# Changing a helical minibinder against a Pseudomonas acyltransferase

The binder covers a surface of the target, a toxin-activating lysine-acyltransferase from Pseudomonas, where strands meet a helix and a loop. Aromatic and aliphatic side chains form the middle of this patch, with arginines and lysines around its rim.

Target sequence: MKLLERNASGRFTCSQASLKVLSGVNTLRKNREIFTECCNAYVNDKARLLGFSCSIMSMSRRHSLFQIASLKFWISPAIDHKQIAFFFDGTFTPVGFITWAYLARDVEERLLKDPEFLLHPSEWNEGGKTWIIDFAFTRVPVVDAVRNIKHALRAEGVETINWARRNEDYTVRKISSCSL

Starting binder, 71 residues: MSEDDEFDFILAFESLEQQFEYFYKNGNFDFFKDELIDLYKSTDNPERKKKLLTLYKIVRFIDKIQKKLKK

Nothing here is measured: every structure and every outcome is a prediction.

The binder's first helix lays F7 and L11 against a patch that includes target F135, V146, I161 and W163, while its D8, E14 and E21 pair with target K150, R165 and R61. The second helix reaches target R29, R32 and the loop at R139 to P141. Each candidate is built on and compared with the template, the best design so far. All changes are in the binder.

## 1. E3K + Q18R + D34L

This candidate ranks lower than the starting design, which remains the template. No reliable binding mode emerges, so the new side chains' contacts are unknown. In the template, binder E3 and D34 only graze the target, whereas Q18 hydrogen-bonds to the backbone of target F135. Losing that bond may matter, as may adding positive charge near a basic surface.

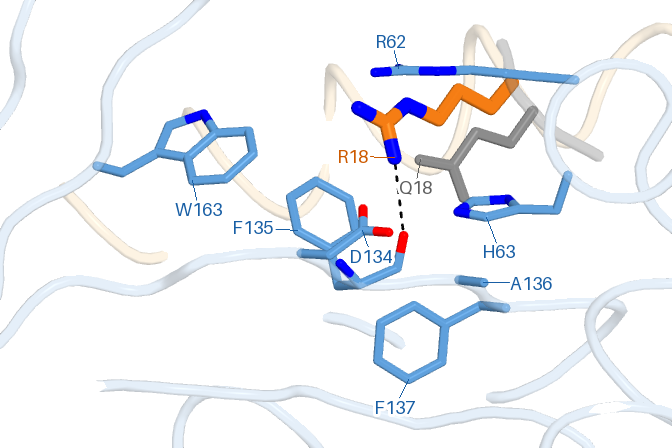
Q18R near target F135, A136 and F137, with the old side chain in gray, the new one in orange and target residues in blue. Only one of the repeated predictions is pictured each time, with dashes for its possible hydrogen bonds; the text goes by what most predictions agree on, which may be fewer bonds.

## 2. D34W

D34W alone reduces predicted binding and is dropped. The aspartate, in the second helix, sits at the fringe of target R29 and R32, and with tryptophan the binder cannot be placed with confidence. A small acid may suit these arginines better than a bulky ring, though such faint contact explains little.

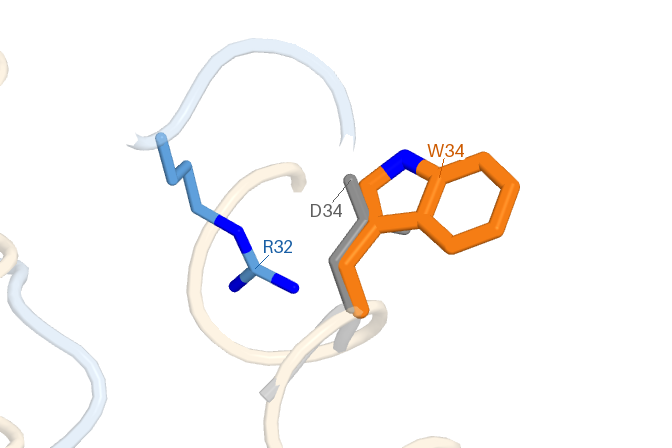
D34W beside target R32, with the variant laid onto the earlier design's pose.

## 3. D5W + I10E + F31D

Predicted binding is essentially unchanged, and the template stays. Binder I10 rests against target R165; glutamate instead forms a salt bridge with target K174 and a hydrogen bond to S176. Meanwhile D31 gives up the phenylalanine's packing on target R32, R139 and V140, and W5 merely brushes target R147. Gains and losses may cancel.

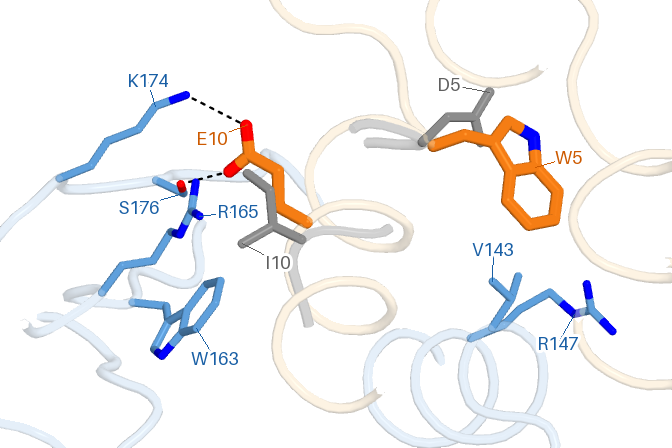
I10E and D5W with target R147, R165, K174 and S176.

## 4. D4E + E14N + Y22M

The candidate scores below the template and is set aside, with no dependable model of its complex. Binder D4 normally lies on target C178, and Y22 touches target M59 and hydrogen-bonds to R139. E14 packs against target F135 and W163 and pairs with R165. Neutral asparagine cannot make that salt bridge, a plausible cost that is not separable from the other changes.

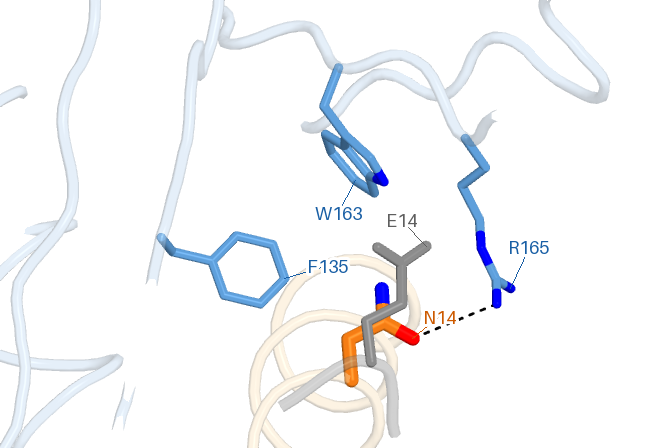
E14N with target F135, W163 and R165.

## 5. F23Y

Predicted binding is improved, and Y23 enters the template. The phenylalanine packs against target R139, but the tyrosine hardly reaches it, and binder Y22 loses its hydrogen bond to the same arginine. The gain belongs to this single change, yet the contacts do not account for it.

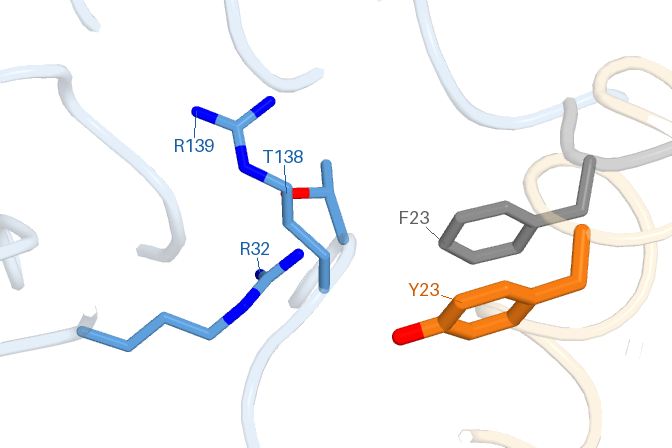
F23Y near target R32, T138 and R139.

## 6. E6Q + Q19K

This pair ranks far worse than the template and is not kept. Binder E6 forms a salt bridge with target K174, while Q19 lies along the target's F137 to V140 stretch and hydrogen-bonds to the V140 backbone. Together the changes remove an acid and add a base, perhaps unwelcome here, but the candidate's placement is too uncertain to show what happens.

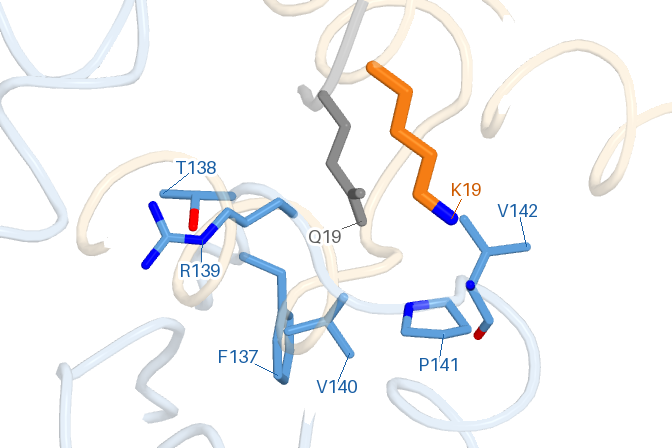
Q19K by target F137 to V142, with the variant laid onto the earlier design's pose.

## 7. L11M + E14D + Y23E

These changes are predicted to diminish binding, so the template stands. Binder M11 keeps the leucine's contacts with target F135, V146 and W163 but misses I149. The shorter D14 still pairs with target R165, and E23 is as marginal as the tyrosine. Elsewhere a few contacts appear, while binder D4 loses its bond to the backbone of target S179. Leucine may fill the hydrophobic center better, though no candidate tests that alone.

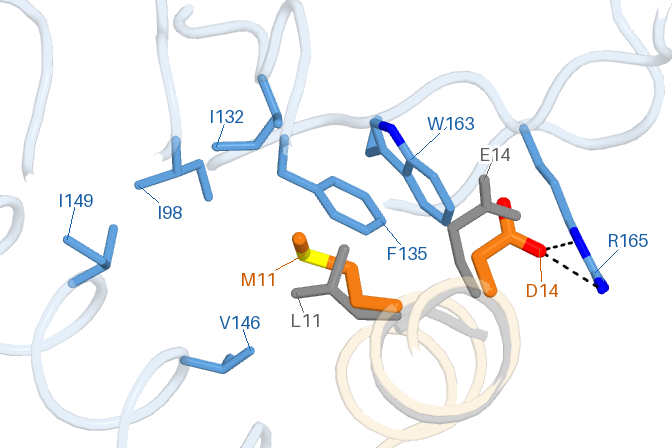
L11M and E14D among target F135, V146, I149, W163 and R165.

## 8. D4L + A12E + F31A

The candidate scores far below the template, yields no trustworthy pose and is discarded. Leucine lacks the carboxylate with which binder D4 can accept a hydrogen bond from the target S179 backbone. A12E puts a longer, charged side chain where alanine meets target V142. Either seems a likelier cause than F31A, since F31 has no lasting contact in this template.

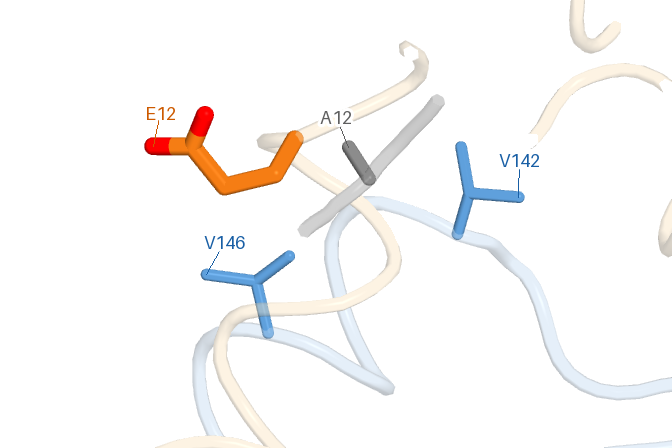
A12E near target V142 and V146, with the variant laid onto the earlier design's pose.

## 9. E3Q + F7T

Predicted binding is greatly reduced, and neither change is retained. Binder E3 only skims the target, but F7 spreads across target I161 and the S176 to C178 strand. Threonine is too small to cover that area, which is the probable problem, although the complex is not modelled well enough to confirm it.

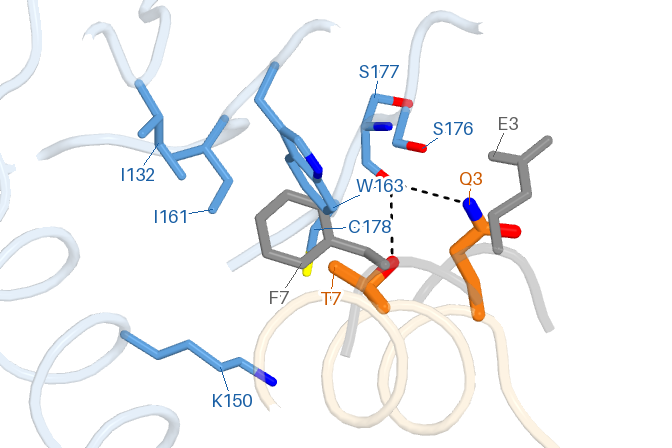
F7T and E3Q with target I161, W163, S176, S177 and C178.

## 10. F7Y + D8N + E14D

Again the template stays, as this candidate ranks far lower. Its position on the target is unresolved. Tyrosine brings a hydroxyl into the largely nonpolar seat of binder F7, asparagine removes the charge that pairs D8 with target K150, and aspartate shortens the reach of E14 toward target R165. Each is chemically modest, and their shares of the loss are unknown.

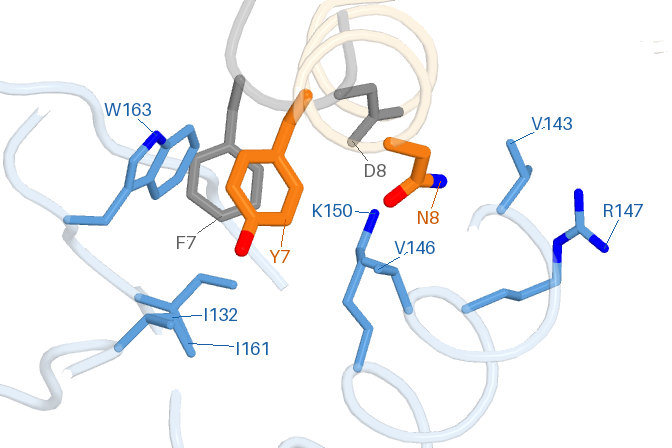
F7Y and D8N near target V146, K150, I161 and W163.

## 11. Q18D + F31K

Predicted binding falls sharply, and the pair is dropped without a credible pose. Binder Q18 hydrogen-bonds to the backbone of target F135 and F137. Aspartate is shorter and lacks the amide's donor group, so it is unlikely to reproduce that arrangement. K31 replaces a residue with no stable contact, but adds positive charge near target arginines.

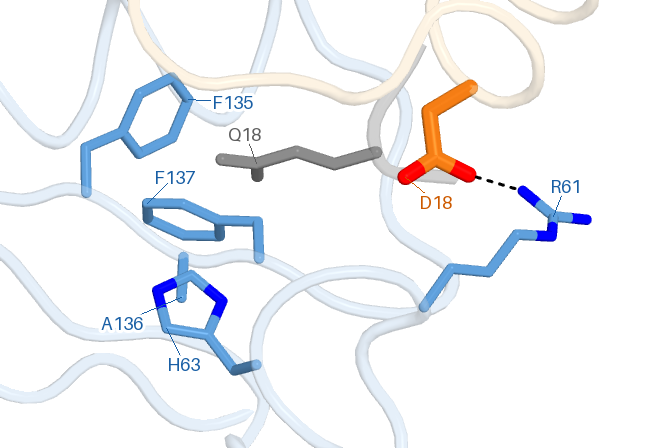
Q18D with target F135, A136 and F137.

## 12. I10D + S15I

This candidate scores far above the template and replaces it. Binder D10 stays against target W163 and R165 and gains salt bridges to R165 and K174, which isoleucine cannot form. At position 15, serine touches only target V142, while isoleucine also reaches F135 and F137. Binder F7 picks up target W163 too, although A12 loses V142.

Both changes match their surroundings, with an acid at the basic rim and a branched hydrocarbon against aromatic rings. The glutamate in candidate 3 also reaches target K174, without a net gain, so the charge cannot simply be given the credit.

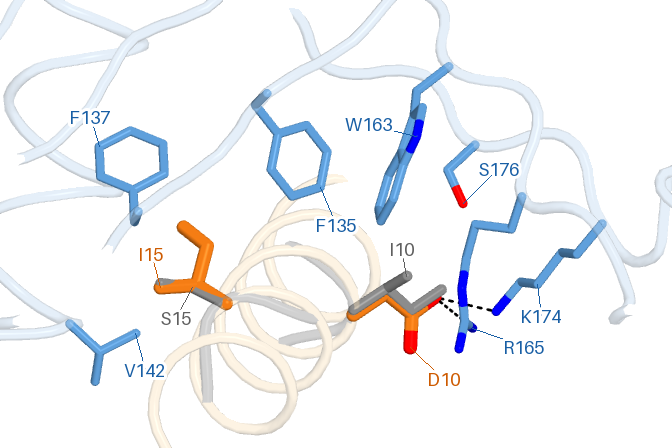
I10D and S15I with target F135, F137, V142, W163, R165 and K174.

## 13. E21L + F31E

The pair ranks worse than the new template and is not adopted. Binder L21 packs on target R61 as the glutamate does, and position 31 trades packing on target P141 for a salt bridge with R139. Removing an acid beside R61 may be the cost, but the contacts leave this open.

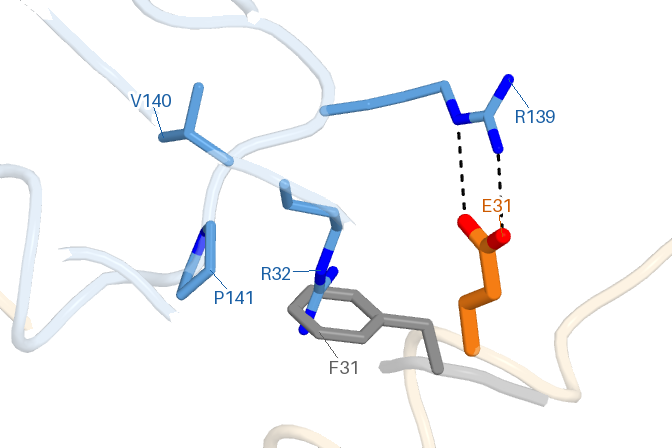
F31E near target R32, R139, V140 and P141.

## 14. L16N + E35S + K51L

Predicted binding is reduced, leaving the template as it is. Binder E35 packs on target P141 and V142 and hydrogen-bonds to the V142 backbone; serine retains only a glancing contact. N16 still meets that valine, but with a polar group. In the third helix, K51L removes a positive charge near target R165, and any relief appears to be outweighed.

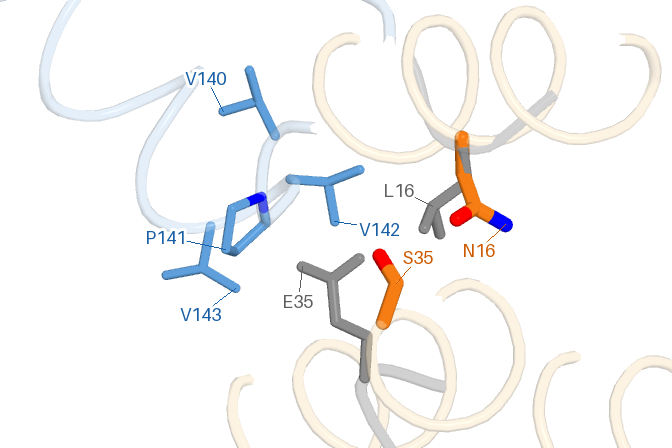
E35S and L16N beside target P141, V142 and V143.

## 15. F31M

On its own, F31M scores below the template and is rejected. The phenylalanine rests on target P141, whereas methionine only just reaches target R32, and binder E35 loses its packing on target V142. Methionine seems to give up the ring's contact with proline while offering nothing in exchange, such as a complementary charge.

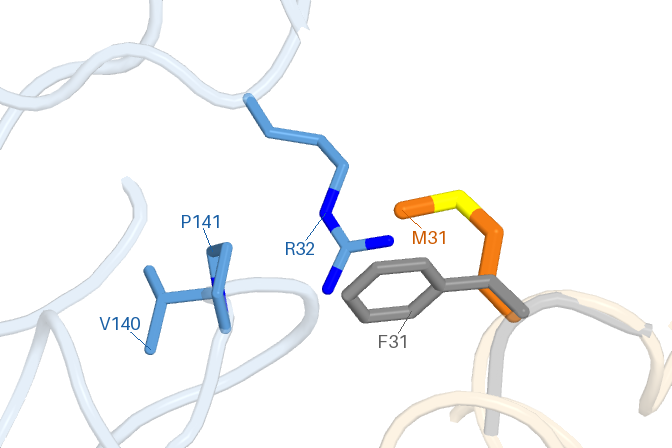
F31M with target R32, V140 and P141.

## 16. E6Q

The candidate ranks about level with the template, which is kept. Glutamine gives up the salt bridge to target K174 and is left almost out of contact. That bridge appears dispensable here, perhaps because binder D10 now pairs with the same lysine.

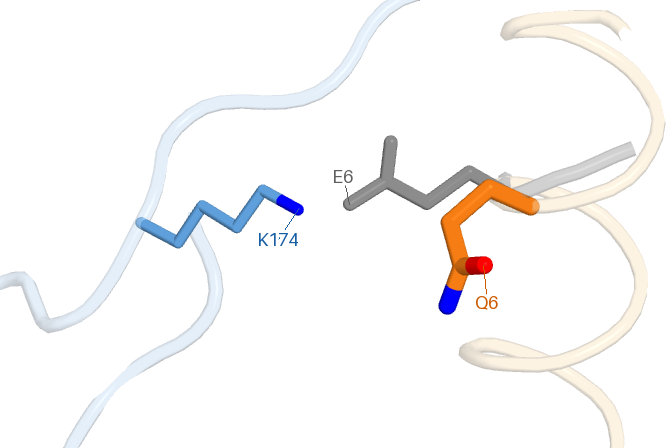
E6Q beside target K174.

## 17. E6Q + Q19K + F31E

This combination is predicted to boost binding and becomes the template. Binder K19 keeps a hydrogen bond to the target V140 backbone and packs along R139 and V140, giving up the glutamine's contacts with T138. Q6 remains marginal, E31 has no persistent partner, and binder Y23 and E35 lose some packing.

These contacts do not explain the gain. E6Q + Q19K ranks far worse in candidate 6, which lacks D10, I15 and E31, and F31E ranks worse alongside E21L. The added acids may offset the more positive charge brought by Q6 and K19. Whatever the cause, context matters.

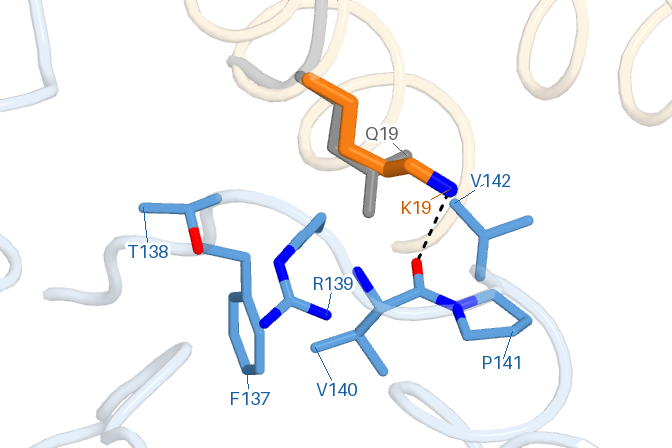
Q19K along target F137, T138, R139 and V140.

## 18. L16W

L16W ranks far below the template and is not carried forward. Tryptophan touches target V142 just as leucine does. Some peripheral contacts appear, but binder L11 loses target I149 and binder L39 loses V142. The large ring probably shifts the binder enough to loosen its hydrophobic packing.

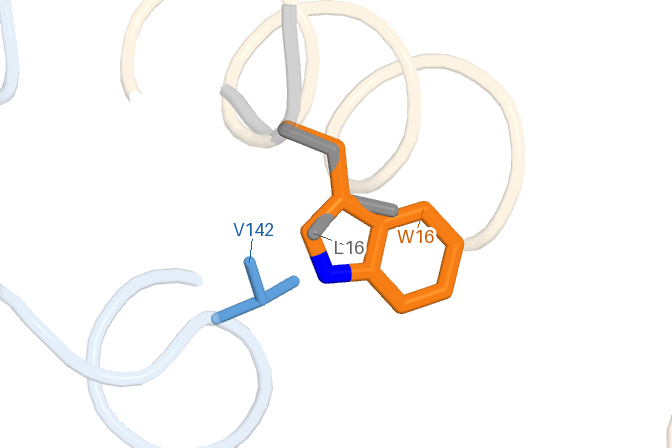
L16W against target V142.

## The final design

The best design overall is candidate 17, carrying E6Q + I10D + S15I + Q19K + F23Y + F31E. It ranks far above the start, and its interface is predicted with confidence.

Final sequence: MSEDDQFDFDLAFEILEQKFEYYYKNGNFDEFKDELIDLYKSTDNPERKKKLLTLYKIVRFIDKIQKKLKK

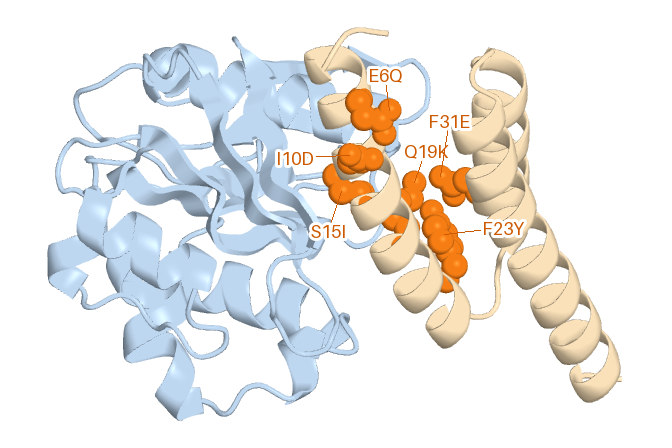
The whole final complex, with the target in pale blue, the binder in pale orange and side chains that differ from the start as orange spheres.

## What this target wants

The predictions favor a first helix with a well-fitted hydrophobic face: phenylalanine at 7 against target I161 and W163, leucine at 11 among F135, V146, I149 and W163, and isoleucine at 15 against F135, F137 and V142. Alanine at 12 and leucine at 16 suit the space around target V142.

Around that face, the best-ranked design places acids opposite the basic rim: binder D8 with target K150, D10 with R165 and K174, E14 with R165, and E21 with R61. Binder D4, Q18, K19 and E35 add hydrogen bonds to the target backbone. Tyrosine is favored over phenylalanine at 23 for unclear reasons, while the choices at 6, 19 and 31 are best judged together.

The clearest things to avoid are tryptophan at 16 or 34 and methionine at 31, each tested alone. On weaker evidence from combined changes, the predictions also disfavor a small or polar residue at 7, neutralizing D8 or E14, and replacing the side chains at 4, 18 and 35 that bond to the target backbone.